# Designing an antibody Fv against a Helicobacter thioesterase

A glutamate on a surface loop of the target, a thioesterase from an unclassified Helicobacter, sits against CDR-H1 and CDR-H2 of the starting antibody Fv. All structures and binding outcomes here are computed predictions, and none was measured.

Target sequence: MDEITNTALSERNIALDINTKLAGELTHMSTGVAHLNFTPTEDMRLDNRLVSSGFIFNSASFCALSAVNKRNSLVIGADIKFLAPIELGYTIKFKANALQDDTKKIEVQVEGFLLDIKVFYGMFYIAVFDKGIFKLKKGES

Starting design: VH: QVQLQQSGAELVRPGTSVKVSCKASGYDFTDFAIEWIKQRPGQGLEWIGVIFPSSGKTNYNEKFRVKATLTADKSSSTAYMQLSSLTSDDSAVYFCARTPYAYWGQGTLVTVSA VL: DIVMTQAAPSVPVTPGESVSISCRSSKSLQNFFGVNNLFWFLQRPGQSPQVLIYRGSLRQSGVPDRFSGSGSGTAFTLRISRVEAEDVGVYYCMQGLQEPFTFGSGTRLEIK

Modelled complex:
């Protein structure tokens, strides 16, 4: 499907096999935009009630890929900050905004909120591959 | 719907033990912690401790570390609190709650009577 | 242990008016990032406690906006505007900063 505007959540083009229990649930998608709700669970703990930051990053990464919503895309880098501790059972809303529309490299701003408090910020760098990730070395220039 | 259903009232003798159950439904039991809270008649609330059902790890209020033992059975989605060496000071309503406290059991009255 | 103090054991209120309930802690409940680890609960007669506010000012889902929390550090206030008969019960604050989590002694709201 070539559609990248007003995409129904069930019809997205990327992250089809993601474990939404680990990564969160999308609540909105449109051209260059994605919103996601993430509620950390016990298996995501660092110590006691504190959530390991890698799971926060995983949800933000999923949100970023969803904002791009292109087949054969992959996060290839990120500049991120964890702005507050996250505890078990609190829901974070992620908001992603892609800065380019139709390029092979896309920068995506991702912010995470606990209600009104920003707890995460990141710039994600996403590559889009025309023929699939594993085919680029043999014939694509 | 998320629900915590506690076992019924207990009337027990001093020096014995009692086990209160808290059965979870409406969510994956291993996803969130279960906290236990004591309320004596006409008195405030005391935090007893927490259990993390996936690992079985527990943390206790030091006041209750010898008195209370928290366990969880993943197969039945049930948390348990055992109170040992019962005295009249243990007579109270005991609540289970899911972190971070949006869902509470209905409470279990424990009465210790000679 | 962090001591939580609710100085008023009861507060009378006329239905339709507003009331404030105070809570103080023996130690700042603010973490490094400025987040206040303070809960407010309501326990209605014969019921389990019900969370109203977490992190000092964030309303739990389904709690009416006439309940609001404010304050920071060691001093916190729960405000109830347009008090209704179903607001009768005991209000507790609790700190969630460090274990053992500890509660205030409670403030009973009484309708005149």
């Amino acid at each position: 499907m070539d559609e990248i505007t007003n995409t129904a959540l069930s019809e997205r083009n990327i992250a089809l096999d993601i474990n939404t229990k680990l990564a969160g649930e999308l609540t909105h998608m449109s051209t260059g935009v994605a919103h996601l709700n993430f509620t950390p669970t016990e298996d995501m703990r660092l110590d006691n009630r504190l959530v390991s930051s890698g799971f926060i990053f995983n949800s933000a990464s999923f949100c970023a890929l969803s904002a791009v919503n292109k087949r054969n895309s992959l996060v290839i880098g990120a500049d991120i900050k964890f702005l507050a501790p996250i505890e078990l059972g609190y829901t974070i809303k992620f908001k992603a905004n892609a800065l380019q529309d139709d390029t092979k490299k896309i920068e995506v701003q991702v912010e995470g909120f606990l209600l009104d408090i920003k707890v995460f910020y990141g710039m994600f760098y996403i590559a889009v591959f025309d023929k699939g990730i594993f085919k680029l070395k043999k014939g694509e220039s | 719907q998320v629900q915590l259903q506690q076992s019924g009232a207990e009337l027990v003798r001093p020096g014995t033990s009692v086990k209160v159950s808290c059965k979870a439904s409406g969510y994956d039991f291993t996803d969130f912690a279960i906290e236990w809270i004591k309320q004596r008649p006409g008195q405030g609330l005391e935090w007893i401790g927490v259990i993390f059902p996936s690992s079985g790890k527990t943390n206790y209020n030091e006041k209750f570390r010898v008195k209370a033992t928290l366990t969880a059975d993943k197969s039945s989605s049930t948390a348990y609190m055992q109170l040992s060496s019962l005295t009249s000071d243990d007579s109270a309503v005991y609540f289970c709650a899911r972190t971070p406290y949006a869902y509470w059991g209905q409470g279990t009255l424990v009465t210790v009577s000679a | 242990d962090i001591v939580m103090t609710q100085a008023a054991p009861s507060v009378p209120v006329t239905p339709g008016e507003s009331v404030s309930i105070s809570c103080r802690s023996s130690k700042s409940l603010q973490n490094f990032f400025g987040v206040n680890n303070l809960f407010w609960f309501l326990q209605r007669p014969g019921q389990s406690p019900q969370v109203l506010i977490y992190r000092g000012s964030l309303r739990q889902s389904g709690v009416p906006d006439r309940f609001s929390g404010s304050g920071s550090g060691t001093a916190f206030t729960l405000r109830i505007s347009r008090v209704e008969a179903e607001d009768v019960g005991v209000y507790y604050c609790m700190q969630g900063l460090q274990e053992p989590f500890t509660f205030g002694s409670g403030t009973r709201l009484e309708i005149k």

Binder residues carry H: for the heavy chain or L: for the light chain, and residues without a prefix belong to the target. Numbering is sequential along each chain. Each variant is made from the parent sequence, the best design up to that point.

## The heavy-chain loops and their light-chain neighbours

The first variant is H:S55T + H:P100A. The backbone of H:S55 hydrogen-bonds to the loop glutamate, E42, while H:P100 in CDR-H3 rests against G89 and Y90. Predicted affinity decreases sharply, and the parent sequence stays. No reliable pose emerges. Alanine may give up the proline ring's packing and rigidity, or branched threonine may crowd the CDR-H2 turn.

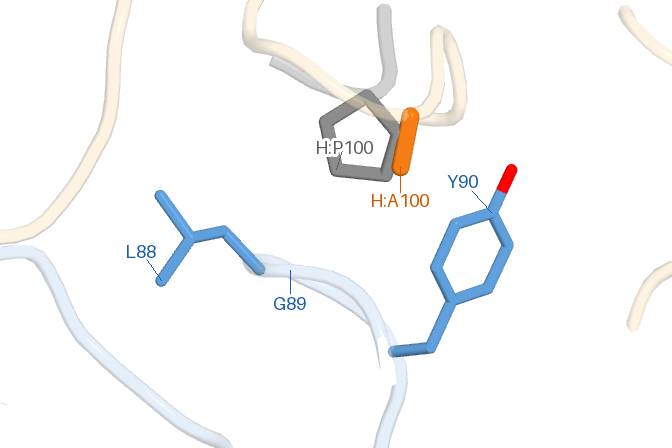
H:P100A beside L88, G89 and Y90, with the old side chain in gray, the new one in orange and target residues in blue. Here and below, any dashes link polar atoms that lie close in one sampled model; some don't hold up in repeat predictions, and the text doesn't count them.

H:D31G + L:F33S alters both CDR1 loops. H:D31 forms a salt bridge with K21, contacts T41 and bonds backbone to backbone with E42; L:F33 covers L83, A84 and P85. The pair is predicted to impair binding severely and is dropped. The Fv cannot be placed with confidence, plausibly because a charge pair and a hydrophobic contact disappear together.

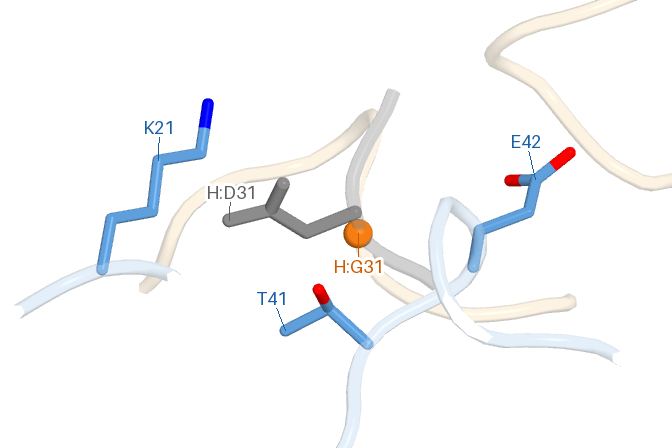
H:D31G with K21, T41 and E42.

Next comes H:A33W + H:F52E + H:S55K + L:E99Q. H:A33 grazes L88, H:F52 lies against E42, R45, N48, R49 and L88, H:S55 bonds to E42, and L:E99 pairs with R49. This set is predicted to be strongly deleterious and is discarded. It yields no dependable pose. Trading an aromatic ring for a negative charge beside E42 is one suspect, though the other substitutions could contribute.

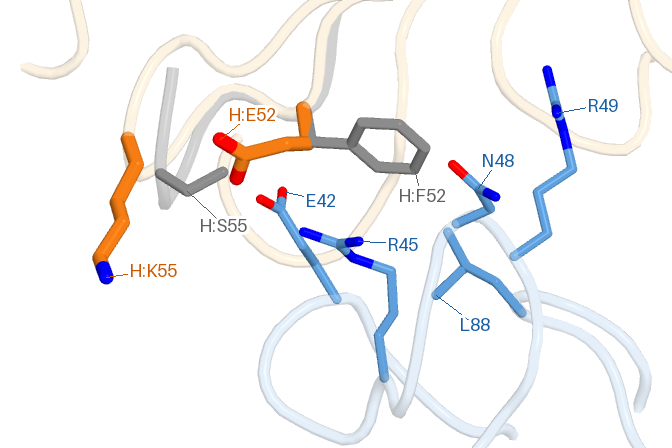
H:F52E + H:S55K, laid onto the parent sequence's pose, with E42, R45, N48, R49 and L88.

In H:F32L + H:V50Q, the outgoing phenylalanine nestles among T39, T41, L88 and G89, and the valine only brushes R49. Predicted affinity falls steeply, so neither substitution is kept. The binding mode is uncertain. Leucine may not fill the space of the flat ring, or polar glutamine may fit poorly in place of valine.

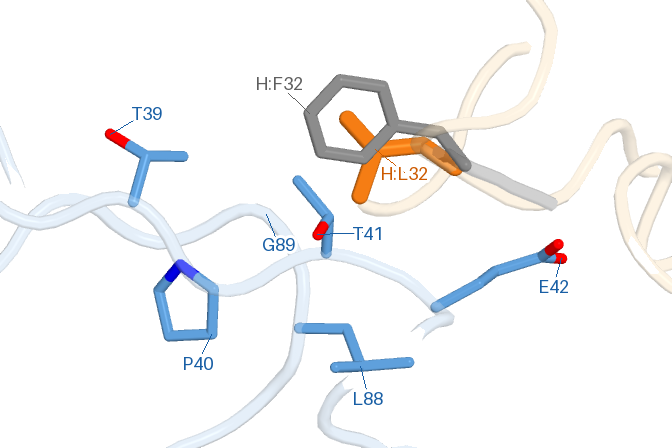
H:F32L among T39, P40, T41, E42, L88 and G89.

H:F52Y + L:G96S adds a hydroxyl to the ring lying against E42, R45, N48, R49 and L88, and replaces a CDR-L3 glycine with no persistent target contact. The variant is predicted to improve binding and becomes the parent sequence. H:Y52 keeps its packing except against R49, and L:S96 still has no stable partner on the target. Elsewhere, H:T99 gains a hydrogen bond to R49 and L:Y54 reaches L114. The interface may have settled into a better fit, but neither substitution can be credited alone.

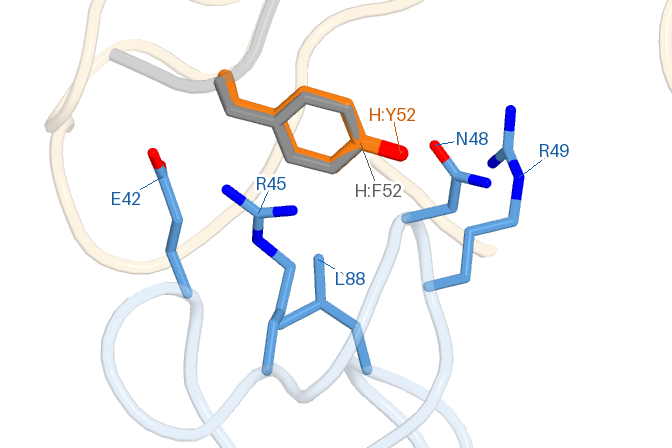
H:F52Y with E42, R45, N48, R49 and L88.

## CDR-H1 and CDR-H2 around E42

H:A33P changes the CDR-H1 alanine that lightly touches L88. Predicted affinity increases, and the proline is carried forward. It packs against both E42 and L88, while H:F32 and H:Y52 release L88 and H:S54 moves a hydrogen bond from D43 to E42. The compact ring probably fills a small gap and may also stiffen the loop.

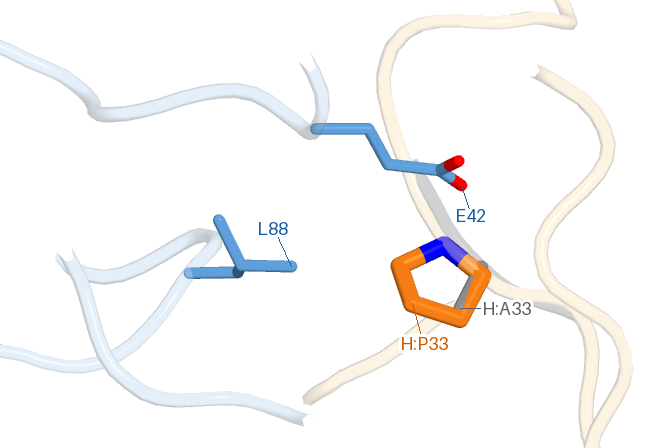
H:A33P with E42 and L88.

H:T30R + H:P53Y replaces residues that each make only glancing contact with E42. The combination is predicted to be neutral and is not adopted. H:R30 remains marginal, the H:Y53 backbone bonds to E42, and hydrogen bonds appear from H:Y52 to R49 and from H:S54 and H:S55 to R45. The contacts do not explain why no benefit follows.

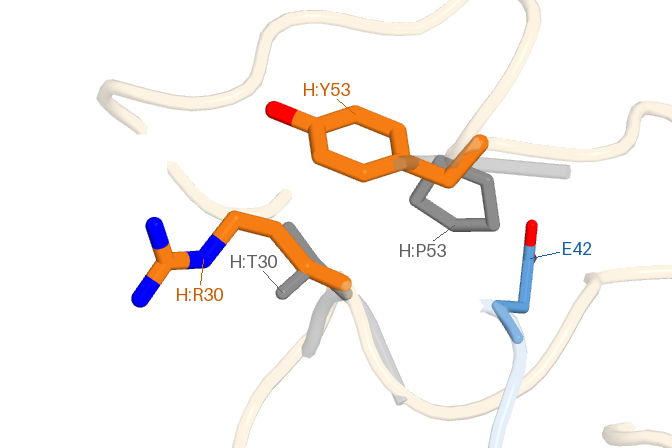
H:T30R + H:P53Y near E42.

H:D31Y + H:F32T exchanges the aspartate that engages K21, T41 and E42 and the ring seated on T39, T41 and G89. It is predicted to diminish binding greatly, leaving the parent sequence in place. No trustworthy pose results. The likely costs are the lost charge opposite K21 and a threonine too small to replace phenylalanine.

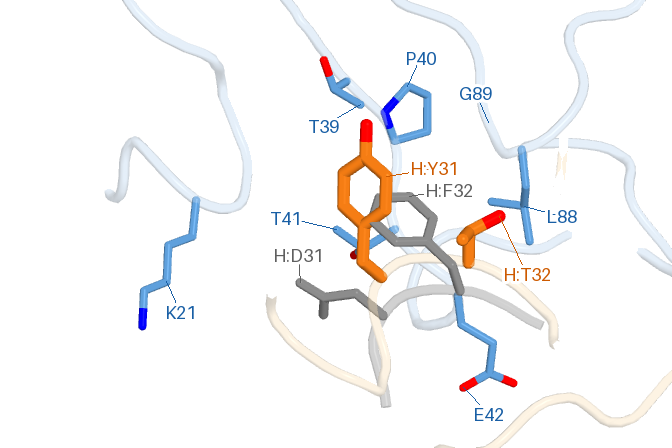
H:D31Y + H:F32T with K21, the T39–E42 stretch, L88 and G89.

## Along the P85–Y90 and E42 loops

L:F39Y modifies a CDR-L1 ring at the fringe of Y90. Predicted affinity is essentially unchanged, and phenylalanine stays. The tyrosine does hydrogen-bond to Y90, but that bond may merely repay the cost of taking its hydroxyl out of water.

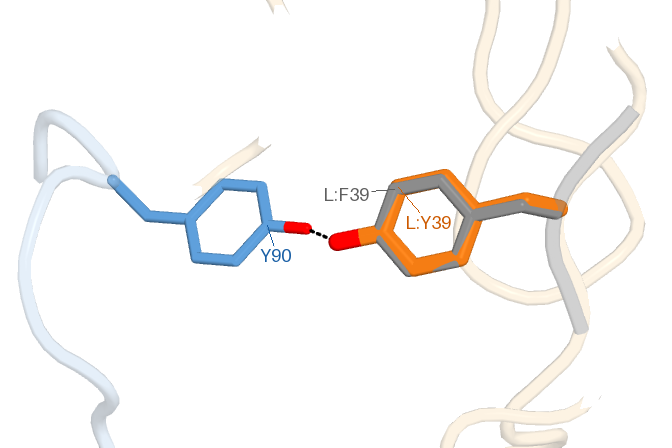
L:F39Y beside Y90.

H:F32V + L:N31Q replaces the ring on T39, T41 and G89, along with an asparagine that skims P85. The pair is predicted to be highly deleterious and is set aside. H:V32 only grazes P40, E42 and G89, while L:Q31 stays peripheral. Farther away, H:N59 loses its bond to N48, L:F33 leaves P85, and L:R55 loses a salt bridge with E87. The H:F32 ring may therefore help seat the whole Fv. That fits the leucine and threonine variants too, although each carries another substitution.

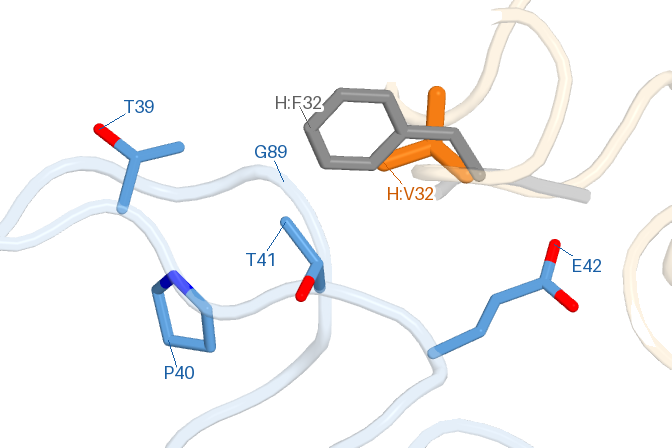
H:F32V with T39, P40, T41, E42 and G89.

H:S54N enlarges a CDR-H2 serine that packs against E42 and bonds to it through both backbone and side chain. This substitution is predicted to impair binding, so serine is retained. Asparagine keeps the packing and backbone bond, but its side chain bonds to D43 instead. H:S55 picks up bonds to E42, while H:P33 loses its packing there. The longer side chain seems to disturb how E42 sits between the loops in this parent sequence.

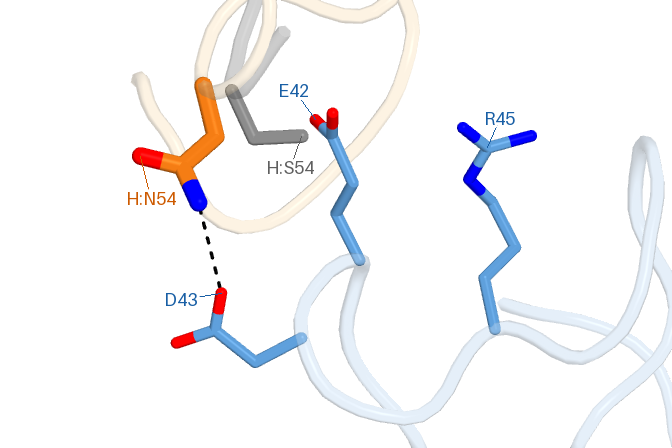
H:S54N with E42, D43 and R45.

L:V35I lengthens a CDR-L1 side chain just within reach of A84 and P85. The predicted effect is neutral, and valine remains. Isoleucine touches the same residues just as lightly, suggesting that its extra carbon buries little surface.

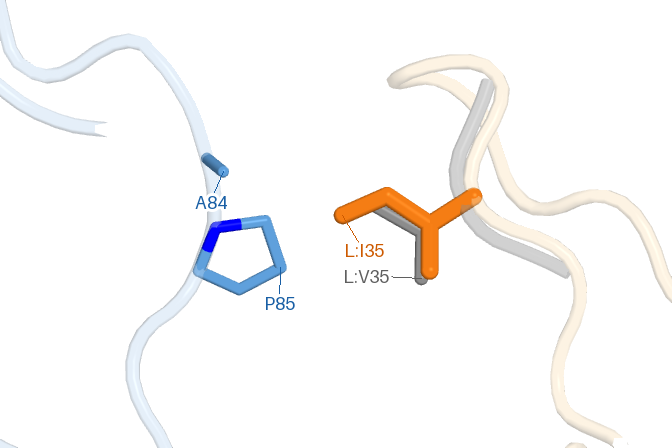
L:V35I near A84 and P85.

## CDR-H2 and the light-chain face

In H:P53T + L:N31D + L:N37H + L:G56A, the first three outgoing residues brush E42, P85 and E87 respectively, and L:G56 has no lasting target contact. Together the substitutions are predicted to boost binding, and all enter the parent sequence. H:T53 bonds to E42 through both backbone and hydroxyl. The substituted light-chain positions gain no contacts, and L:Y54 loses packing against L115. Threonine is the most visible explanation, since tyrosine here supplied only the backbone bond in a neutral variant, but its effect is not isolated.

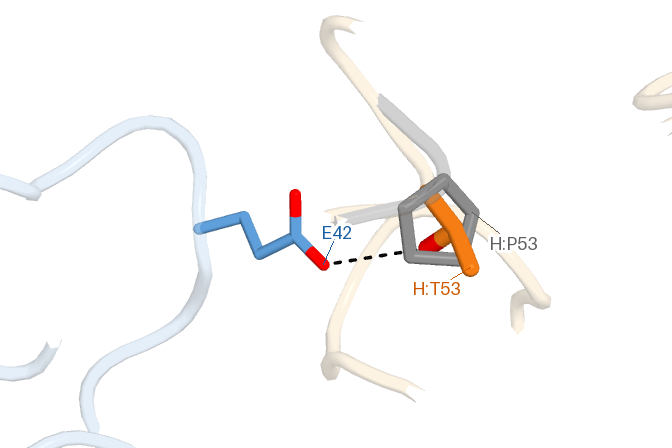
H:P53T beside E42.

L:D31G + L:Y54R removes an aspartate at the edge of P85 and a framework tyrosine lying against Y90 and L114. Predicted affinity decreases, and the parent sequence stands. L:G31 makes no consistent contact, and L:R54 keeps Y90 but loses L114. A charged, flexible side chain probably suits this hydrophobic patch less well than a ring, and glycine may also loosen CDR-L1.

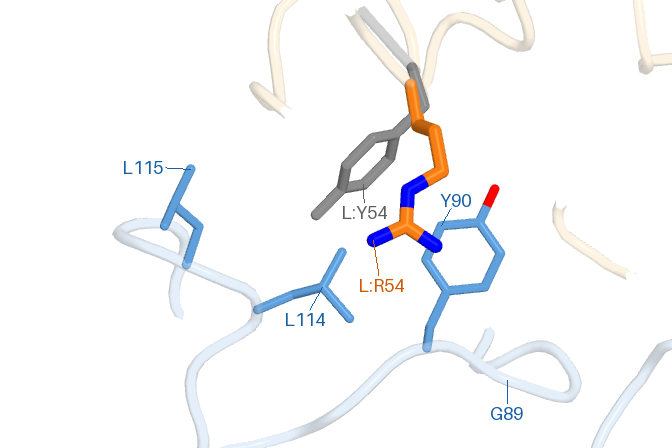
L:Y54R with G89, Y90, L114 and L115.

## The charged residues K21, E42 and R49

H:D28R + H:S54N + L:E99R + L:F101Y reverses the charges of H:D28, paired with K21, and L:E99, paired with R49. It also changes H:S54, which contacts E42, and L:F101, which leans on R49. The set is predicted to be neutral and is not carried forward.

H:R28 packs against K21 despite their like charges, H:N54 preserves the E42 contacts, and L:R99 bonds to N48. R49 loses its salt bridges with L:E99 and H:E35 but gains hydrogen bonds with L:Y101 and L:H37. H:K57 and H:N59 release N48, the H:F32 backbone bonds to E42, and H:D31 comes near the like-charged D43. Gains may offset losses, possibly masking the cost seen for H:S54N alone.

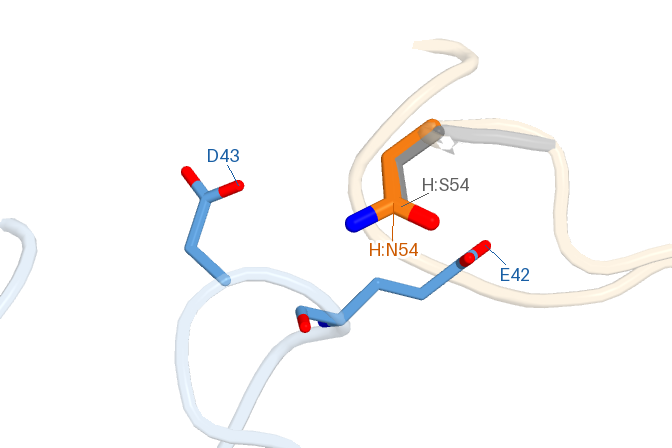
H:S54N with E42 and D43.

H:P33K + H:S54G replaces the proline packed against E42 and L88 and the serine that also holds E42. A large decrease in predicted affinity follows, and the variant is dropped. No reliable complex is obtained. Lysine may be too long for the proline's niche, while glycine may leave CDR-H2 too flexible.

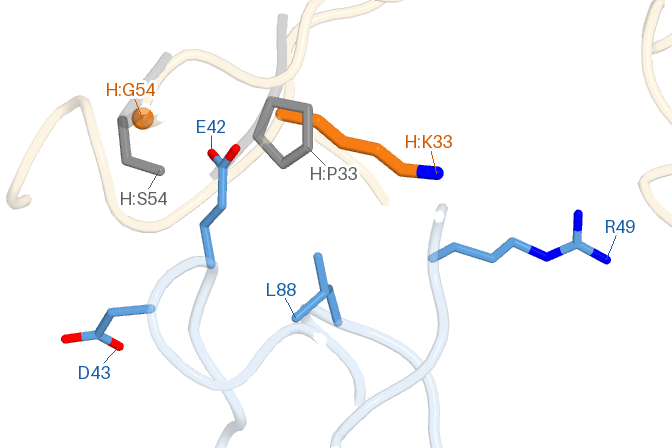
H:P33K + H:S54G with E42, D43, R49 and L88.

## The whole interface

The best design is H:A33P + H:F52Y + H:P53T + L:N31D + L:N37H + L:G56A + L:G96S. It is predicted to bind far better than the starting design, and its interface is modelled with confidence.

Final design: VH: QVQLQQSGAELVRPGTSVKVSCKASGYDFTDFPIEWIKQRPGQGLEWIGVIYTSSGKTNYNEKFRVKATLTADKSSSTAYMQLSSLTSDDSAVYFCARTPYAYWGQGTLVTVSA VL: DIVMTQAAPSVPVTPGESVSISCRSSKSLQDFFGVNHLFWFLQRPGQSPQVLIYRASLRQSGVPDRFSGSGSGTAFTLRISRVEAEDVGVYYCMQSLQEPFTFGSGTRLEIK

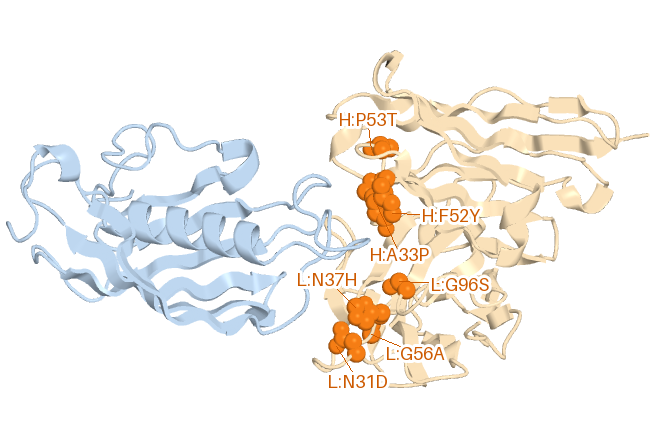
The final complex, with the target in pale blue, the binder in pale orange and side chains that differ from the start as orange spheres.

The predictions favor a close-fitting cradle for E42: proline at H:33, an aromatic ring at H:52, and small hydroxyl-bearing residues at H:53 and H:54, whose backbones bond to the glutamate. Alongside it, they favor keeping H:F32 against T39, T41 and G89, H:D31 opposite K21, and H:P100 on G89 and Y90.

On the light chain, the favored design covers hydrophobic surface with L:F33 on L83–P85, L:Y54 on Y90 and L114, and L:L58 on L114, L115 and I117, while L:R55 pairs with E87. R49 takes acidic partners at H:35 and L:99, although hydrogen-bonding partners appear able to stand in.

The predictions argue against shrinking the interface aromatics or exchanging them for charged residues, against long or bulky side chains at H:33, and against replacing the serine at H:54. Most of this evidence comes from combined substitutions, so it is firmest for H:P33 and H:S54, whose positions were each changed alone. An extra hydrogen bond does not by itself ensure higher predicted affinity.